The target is a bacterial ubiquitin Mut7-C domain-containing protein, or possibly one domain of it.

Target sequence: MPIITFNAFSFLQKKLKQKNIAYSNVTMDLAEGTCVSDLILGLGLTPGDVEVVFINGRVSSTNTIIADQDRIALVPHGTPGPYRVLLGFKNKQPDTLPRSE

The binder is an antibody Fv with this starting sequence: VH: EVQLLESGGGLVQPGGSLRLSCAASGFTFSSPYMSWVRQAPGKGLEWVSSIITSFNREYYADSVKGRFTISRDNSKNTLYLQMNSLRAEDTAVYYCAREVTRRRRGRRSEIVWGQGTTVTVSS VL: QAVLTQPASLSASPGASASLTCTLRSGLNVGDYVIYWYQQKPGSPPQYLLRYLSDSEKQQGSGVPSRFSGSKDASANAGILLISGLQSEDEADYYCMIRHNNRNVFGGGTKLTVL

Predicted structure:
């Protein structure tokens, strides 16, 4: 049973707040075999709401199976370049993977 | 040892209703996934409905959506399935299945099945 | 197209090995899923055998003999249940399952006969 920490950023915070769901440094217990897409849907979001997923500071696909103690960051579309730098992205190559943490 | 016991099955007419119960006994630290699975006579396993407790969300197979309602009572450690507008094709043995853990960490969860309760829908 | 496909039956001799397949439909990649396996004997409920994602992420059910093991065949897009050293008590129906979009999906099951 994974125990994870997730954060949602930018416009996702508003969506989750409207649903009365916490969105910063949230600890959750997950069923074994839960992937990132399952988490997104379980939070009441859609795949179109999330542009990039980070697991432990690395860009990951939504098909990735979540492991115990994973730290997950959900980032929406339209995140500005400077904001990507604050999250560990390269500001001049927004489609590149972030540096290792 | 976690044990699951279903009850509430029986003979019912088409259009009728039944409520199934699944009582859990034994210790578990967490049960993040609770489900109903059915098996028609001579057929395979068919998932019916689940609660994913982490999301506090209920999920249904298309064949039962709108007719069946899954619920739980944590004070009684019991899972329920309210079945309405029953049809002949709902005739099956109904099992409950849970993902359970005995420790907060350091152990992976397992799937535990009940003994099943028989539902027969016949005119 | 069914999400999971299992052969309806398989026969093998005592002491031999049986390899049971669970093939995902096109558009799904077996590498992305935890494959759950269950055994069911006539008149009994299913019993959890094991689950397999990868060699580093797998779990054997409590009391399940080590001669049961899981794997995947990526070229066939299939999960595999291997039963080595077959015994007469292994005669049963075997089901695979995945979680897909928070819903559980079962295969049609394979009847294993040990003769």
């Amino acid at each position: 049973m994974p125990i994870i920490t997730f954060n949602a950023f930018s416009f996702l915070q508003k969506k989750l707040k409207q649903k009365n769901i916490a969105y910063s440094n949230v600890t959750m217990d997950l069923a074994e075999g839960t992937c990132v897409s399952d988490l997104i849907l379980g939070l009441g979001l859609t795949p179109g709401d999330v542009e990039v997923v980070f697991i432990n500071g690395r860009v990951s696909s939504t098909n990735t199976i979540i492991a115990d103690q994973d730290r997950i960051a959900l980032v929406p579309h339209g995140t500005p370049g400077p904001y990507r730098v604050l999250l560990g992205f390269k500001n001049k190559q927004p489609d590149t993977l972030p540096r290792s943490e | 040892e976690v044990q699951l016991l279903e009850s509430g099955g029986g003979l019912v007419q088409p259009g009728g209703s039944l409520r199934l119960s699944c009582a859990a006994s034994g210790f578990t630290f967490s049960s993040p996934y609770m489900s109903w699975v059915r098996q028609a006579p001579g057929k395979g396993l068919e998932w019916v409905s689940s609660i994913i407790t982490s999301f506090n969300r209920e999920y249904y197979a298309d064949s039962v959506k709108g007719r069946f309602t899954i619920s739980r009572d944590n004070s009684k450690n019991t899972l329920y399935l309210q079945m309405n507008s029953l049809r002949a094709e709902d005739t099956a043995v109904y099992y409950c299945a849970r993902e359970v853990t005995r420790r907060r960490r350091g152990r992976r969860s397992e799937i535990v099945w009940g003994q099943g309760t028989t539902v027969t829908v016949s005119s | 197209q069914a999400v999971l496909t299992q052969p309806a039956s398989l026969s093998a001799s005592p002491g031999a090995s049986a390899s049971l397949t669970c093939t995902l439909r096109s558009g799904l990649n077996v590498g992305d899923y935890v494959i759950y396996w269950y055994q069911q004997k006539p008149g009994s409920p299913p019993q959890y055998l094991l689950r397999y994602l990868s060699d580093s992420e797998k779990q054997q059910g409590s009391g399940v003999p080590s001669r049961f093991s899981g794997s995947k065949d990526a070229s066939a897009n299939a999960g595999i249940l291997l039963i080595s050293g077959l015994q007469s008590e292994d005669e049963a129906d075997y089901y695979c399952m995945i979680r897909h979009n928070n819903r559980n999906v079962f295969g049609g099951g394979t009847k294993l006969t040990v003769l």

The site centres on a target strand (Met28 to Leu30), the following loop (Ala31 to Gly33) and a helix (Asp38 to Leu43), with loop residues Met1, Asn63 and Ile65 nearby. Numbering is sequential along each chain, not by an antibody scheme.

None of these binders has been made or tested; structures and binding effects alike are computed. Each candidate makes one swap in the parent sequence, the best design so far, and replaces it only if predicted to bind better.

## Candidate 1: heavy-chain F55L

Heavy-chain Phe55, in CDR-H2, rests against target Met28, Leu30, Asp38, Leu39 and Gly42. You need a binder at least as good as the parent sequence. Is F55L predicted to clear that bar?

Result: No, it falls far short, and no reliable bound structure emerges. Leucine is hydrophobic too, but probably cannot span the surface between strand and helix as the broad ring does.

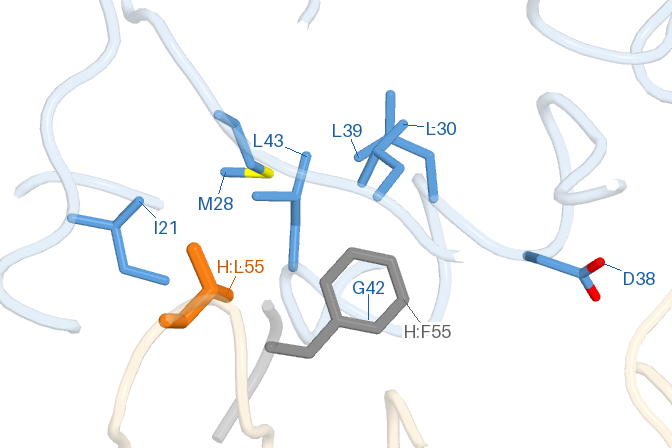
Heavy-chain F55L near target Met28, Leu30 and Leu39, with the old side chain gray, the new one orange and target residues blue. Only one of the repeated predictions is pictured each time, with dashes for its possible hydrogen bonds; the text goes by what most predictions agree on, which may be fewer bonds.

## Candidate 2: light-chain N102L

Light-chain Asn102, in CDR-L3, lies against target Asp38 and hydrogen-bonds to it through backbone and side chain. What happens to binding with N102L?

Result: Predicted binding drops sharply, and the antibody's placement becomes uncertain. Leucine is similar in size but has no amide, suggesting that the side-chain bond to the target backbone matters.

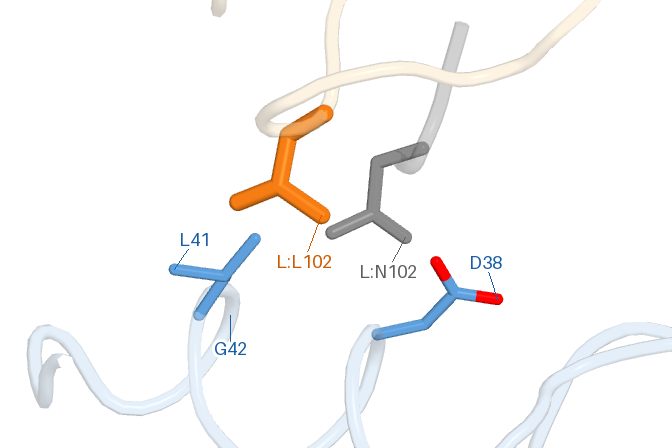
Light-chain N102L beside target Asp38, Leu41 and Gly42.

## Candidate 3: light-chain D32N

Light-chain Asp32, in CDR-L1, touches and hydrogen-bonds to target Asn63. True or false: D32N changes predicted binding very little.

Result: True, so the parent sequence stays. The asparagine still touches target Asn63 but makes no hydrogen bond. Neither that bond nor the negative charge seems to contribute much.

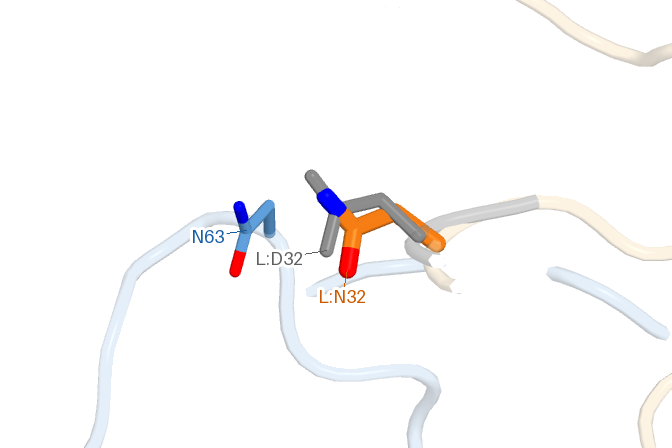
Light-chain D32N beside target Asn63.

## Candidate 4: light-chain E57N

Light-chain Glu57, in CDR-L2, sits close to target Glu32, which is also negative. Is E57N predicted to strengthen or weaken binding?

Result: It is predicted to strengthen it, and E57N joins the parent sequence. The asparagine only grazes target Glu32, while heavy-chain Arg107 gains a backbone-to-backbone hydrogen bond with target Met1. Relief of charge repulsion is the likeliest explanation.

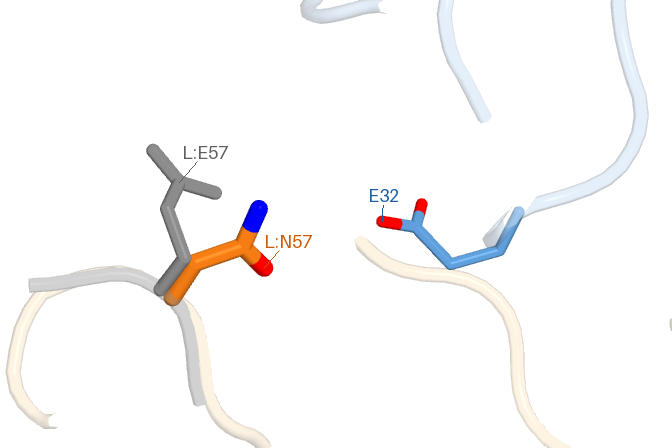
Light-chain E57N beside target Glu32.

## Candidate 5: heavy-chain P32M

Heavy-chain Pro32, in CDR-H1, nestles against target Met1, Leu30 and Ala31. Is P32M expected to bind at least as well as the parent sequence?

Result: No, it falls well below that bar, with no dependable model of the complex. A long, flexible methionine probably reproduces neither proline's compact shape nor its restraint on the loop.

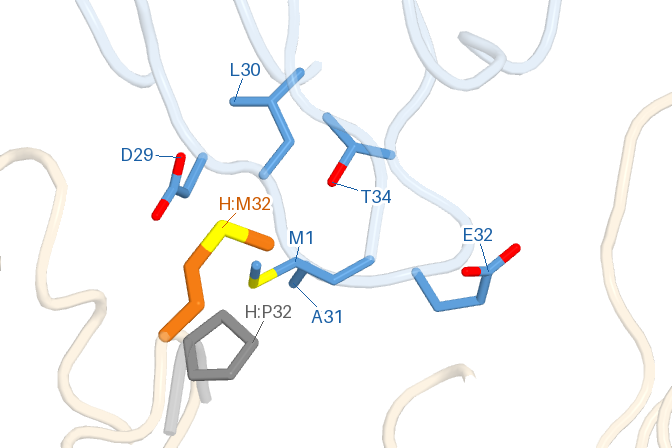
Heavy-chain P32M laid onto the parent sequence's pose, near target Met1, Leu30 and Ala31.

## Candidate 6: heavy-chain F55V

Heavy-chain Phe55 bridges Met28 and Leu30 on the target strand and Asp38, Leu39 and Gly42 on the helix. What happens to binding with F55V?

Result: It is predicted to fall steeply, and the bound arrangement is unresolved. Valine is shorter still than leucine, which supports the idea that this patch needs reach and area as well as hydrophobicity.

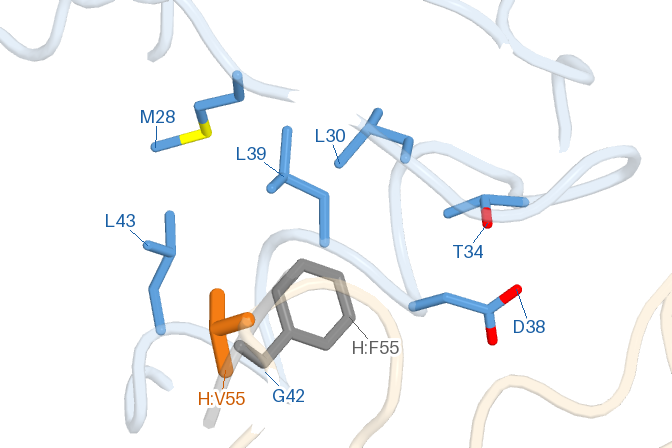
Heavy-chain F55V among target Met28, Leu30, Asp38, Leu39 and Gly42.

## Candidate 7: light-chain N102F

This swap puts an aromatic ring in place of light-chain Asn102, a hydrogen-bond partner of target Asp38. True or false: N102F changes binding very little.

Result: False; predicted binding deteriorates greatly, and no trustworthy pose is found. Like leucine, phenylalanine cannot replace the amide's hydrogen bond, and its bulk may also crowd the helix.

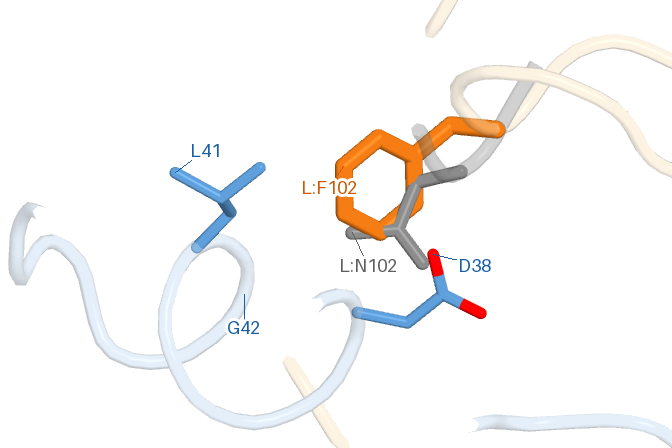
Light-chain N102F beside target Asp38, Leu41 and Gly42.

## Candidate 8: light-chain R99F

Light-chain Arg99, in CDR-L3, donates a hydrogen bond to the backbone of target Glu32. Is R99F predicted to strengthen or weaken binding?

Result: It is predicted to weaken it severely, leaving the complex too uncertain to read contacts from. Phenylalanine offers neither a donor nor a positive charge, either of which could matter beside this acidic loop.

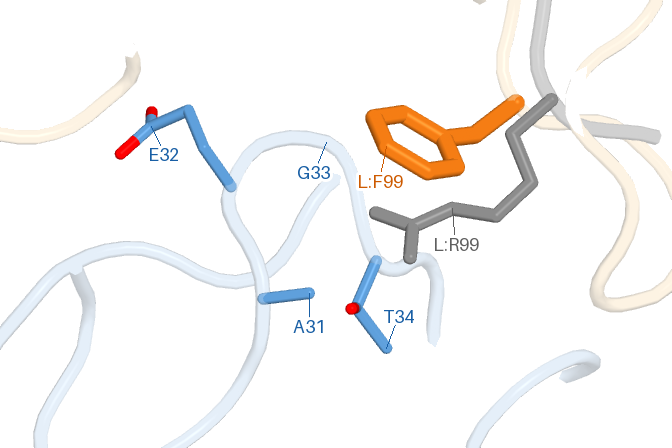
Light-chain R99F laid onto the parent sequence's pose, near target Ala31, Glu32 and Gly33.

## Candidate 9: heavy-chain P32N

Here a small polar residue replaces heavy-chain Pro32, which contacts target Met1, Leu30 and Ala31. You need to match the parent sequence or beat it. Is P32N predicted to do so?

Result: No, it misses by a wide margin and yields no credible pose. Asparagine is smaller than methionine, so excess length is unlikely to be the whole problem. Proline's rigid, nonpolar ring may be what counts.

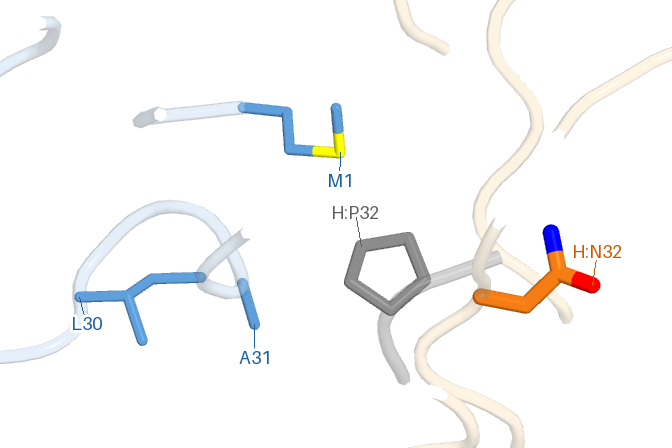
Heavy-chain P32N laid onto the parent sequence's pose, near target Met1, Leu30 and Ala31.

## Candidate 10: heavy-chain Y33E

Heavy-chain Tyr33, in CDR-H1, leans on target Ala31. What happens to binding with Y33E?

Result: Predicted binding goes up, and Y33E is carried forward. The glutamate hardly reaches target Ala31, but light-chain Tyr36 now presses on target Glu32, and the backbone of light-chain Asn101 hydrogen-bonds to target Asp38. Removing the bulky ring may let the neighbouring loops settle closer.

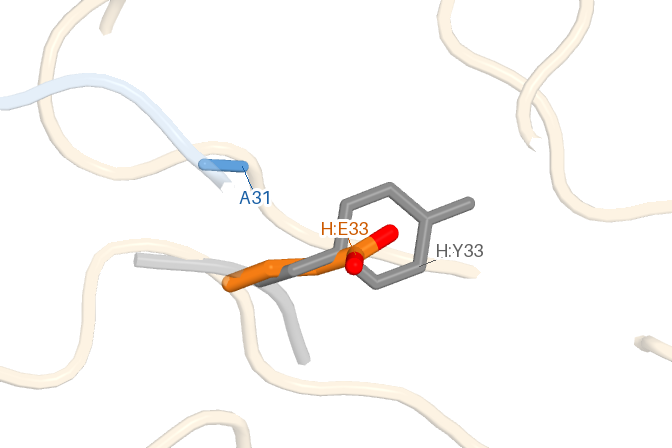
Heavy-chain Y33E beside target Ala31.

## Candidate 11: light-chain Y36F

Light-chain Tyr36, in CDR-L1, lies against target Glu32 and hydrogen-bonds to its backbone. True or false: Y36F, which removes the hydroxyl, changes binding very little.

Result: False; predicted binding improves, and Y36F enters the parent sequence. The ring keeps its contact with target Glu32 and loses the hydrogen bond. The contacts do not explain the gain, though the hydroxyl may cost more to strip of water than its bond repays.

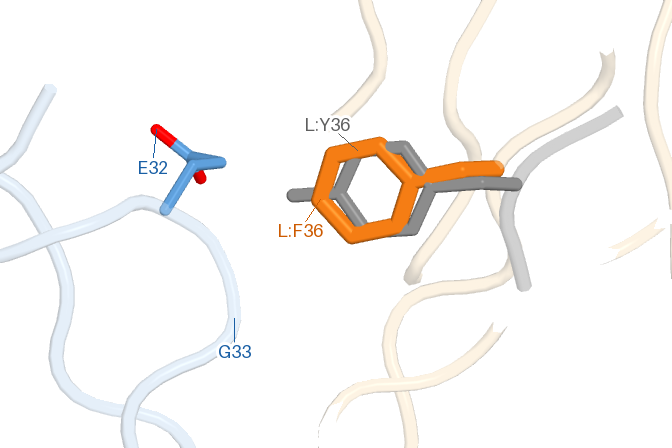
Light-chain Y36F beside target Glu32 and Gly33.

## Candidate 12: heavy-chain E33V

Heavy-chain Glu33 makes only marginal contact with target Ala31. Is E33V predicted to strengthen or weaken binding?

Result: Neither; predicted binding stays about the same, and glutamate remains. Valine restores contact with target Ala31. Light-chain Arg99 also meets that alanine but loses its bond to target Glu32, and the backbone bond to target Met1 shifts from heavy-chain Arg107 to Gly106. These changes may cancel. The tie suggests that Y33E owes more to losing the ring than to adding a charge.

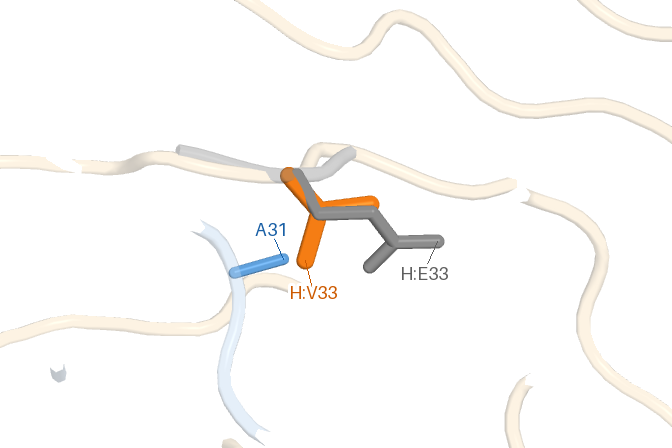
Heavy-chain E33V beside target Ala31.

## Candidate 13: heavy-chain P32W

Tryptophan now replaces heavy-chain Pro32 next to target Met1, Leu30 and Ala31. Is P32W expected to be at least as good a binder as the parent sequence?

Result: No, it falls far short, and the antibody cannot be placed with confidence. The large side chain probably does not fit where proline sits, and the backbone restraint is lost as well.

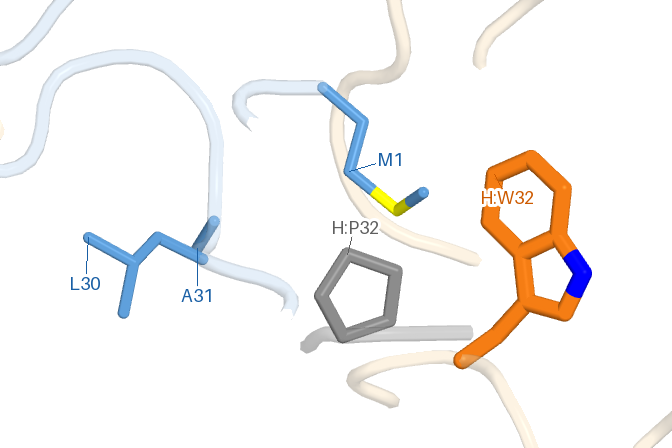
Heavy-chain P32W laid onto the parent sequence's pose, near target Met1, Leu30 and Ala31.

## Candidate 14: heavy-chain P32A

This swap leaves just a methyl group where heavy-chain Pro32 meets target Met1, Leu30 and Ala31. What happens to binding with P32A?

Result: Predicted binding goes down greatly. Alanine touches only target Met1. Heavy-chain Ser30 loses target Met1 and Asp29, and heavy-chain Phe55 loses target Asp38, although heavy-chain Glu99 picks up target Met1. Since even a small replacement disturbs its neighbours, proline probably supplies both packing and loop shape.

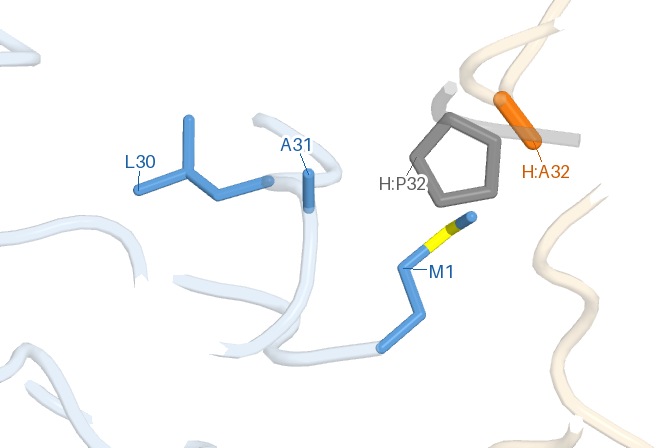
Heavy-chain P32A beside target Met1, Leu30 and Ala31.

## Candidate 15: heavy-chain S30A

Heavy-chain Ser30, in CDR-H1, touches target Met1 and hydrogen-bonds to target Asp29. True or false: S30A changes predicted binding very little.

Result: True, and serine stays. Alanine keeps the contact with target Met1 without the hydrogen bond, perhaps because water serves target Asp29 equally well.

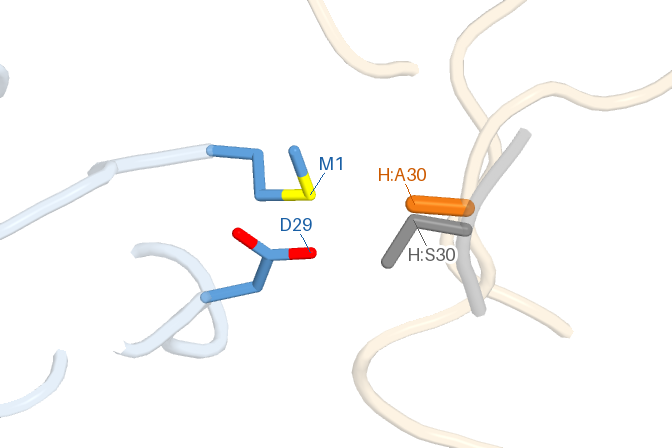
Heavy-chain S30A beside target Met1 and Asp29.

## Candidate 16: light-chain R51N

Light-chain Arg51, a framework residue, lies against target Glu32 and forms a salt bridge with it. Is R51N predicted to strengthen or weaken binding?

Result: Neither; predicted binding holds roughly steady, and arginine stays. Asparagine scarcely contacts target Glu32, and heavy-chain Ser109 stops packing against target Met1. Light-chain Gln59, however, gains a hydrogen bond to target Glu32, which may offset the lost salt bridge.

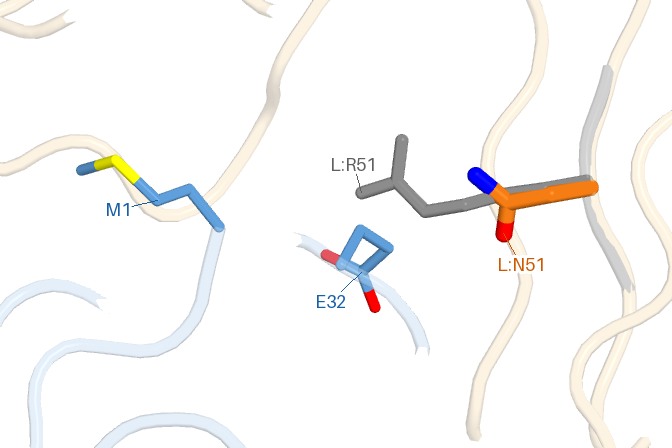
Light-chain R51N with target Met1 and Glu32.

## Candidate 17: light-chain N102G

This swap removes the side chain of light-chain Asn102, which touches and hydrogen-bonds to target Asp38. With the parent sequence as the bar, is N102G predicted to clear it?

Result: No, it falls short. Glycine only brushes target Asp38, light-chain Asn101 loses its backbone bond to that residue, and light-chain Arg99 loses target Gly33. The asparagine probably anchors CDR-L3, and removing it appears less disruptive than substituting a sizeable hydrophobic group.

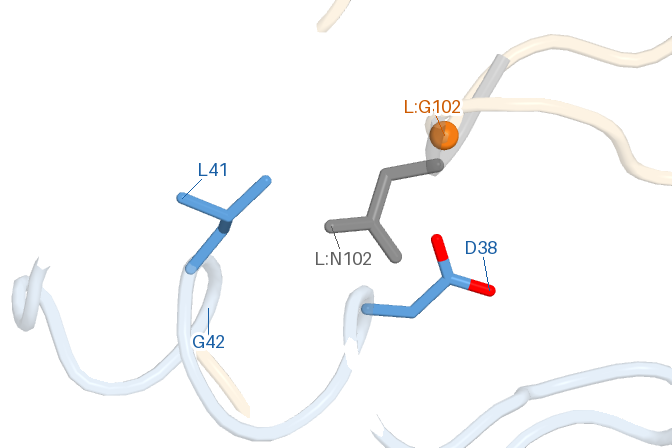
Light-chain N102G beside target Asp38, Leu41 and Gly42.

## Candidate 18: heavy-chain E99L

Heavy-chain Glu99, in CDR-H3, contacts target Ala31 and Glu32, hydrogen-bonding to the latter's backbone while sitting near its negative charge. What happens to binding with E99L?

Result: It is predicted to drop sharply. Leucine makes no consistent target contact, and heavy-chain Pro32 trades target Ala31 for Asp29. The glutamate's hydrogen bond and packing apparently outweigh any repulsion.

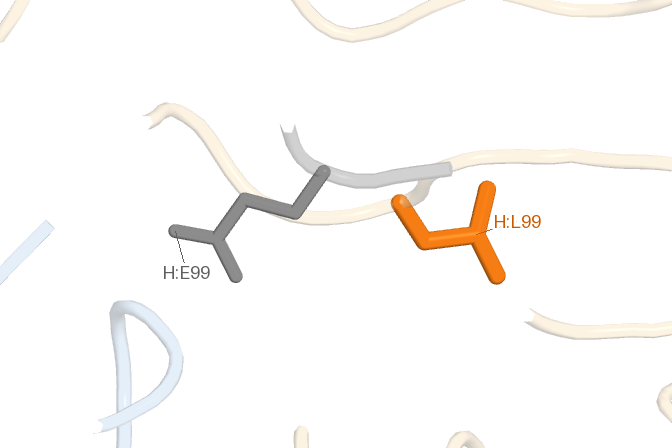
Heavy-chain E99L with the old binder laid onto the new pose and no target residue close enough to draw.

## What the target wants

The best design combines heavy-chain Y33E with light-chain E57N+Y36F. Its interface is modelled with confidence, and its predicted binding is far better than that of the start.

Final sequence: VH: EVQLLESGGGLVQPGGSLRLSCAASGFTFSSPEMSWVRQAPGKGLEWVSSIITSFNREYYADSVKGRFTISRDNSKNTLYLQMNSLRAEDTAVYYCAREVTRRRRGRRSEIVWGQGTTVTVSS VL: QAVLTQPASLSASPGASASLTCTLRSGLNVGDYVIFWYQQKPGSPPQYLLRYLSDSNKQQGSGVPSRFSGSKDASANAGILLISGLQSEDEADYYCMIRHNNRNVFGGGTKLTVL

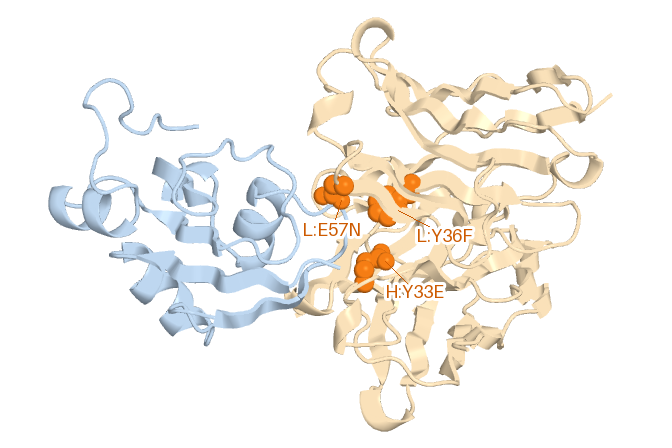
The whole final complex, with the target pale blue, the binder pale orange and the side chains changed by heavy-chain Y33E and light-chain E57N+Y36F as orange spheres.

On the heavy chain, the predictions favor a broad aromatic ring, Phe55, between the target's strand and helix, and a compact, rigid Pro32 against target Met1, Leu30 and Ala31. They also favor polar side chains that bond to the target's backbone: heavy-chain Glu99 and light-chain Arg99 at target Glu32, and light-chain Asn102 at target Asp38. Every replacement tried at these positions lowers predicted binding.

Around that core, the predictions prefer neutral asparagine to glutamate at light-chain position 57, phenylalanine to tyrosine at light-chain position 36, and something smaller than tyrosine at heavy-chain position 33. Heavy-chain Ser30 and light-chain Asp32 and Arg51 each tolerate the swap tried. The final model also has heavy-chain Arg107 in a salt bridge with target Asp68 and light-chain Val34 and Leu53 against target Ile65, but no candidate tests those side chains.

The predictions argue against shrinking heavy-chain Phe55, replacing heavy-chain Pro32, or making the core polar residues hydrophobic. They also discourage an acid near target Glu32 unless it brings useful contacts of its own, as heavy-chain Glu99 appears to.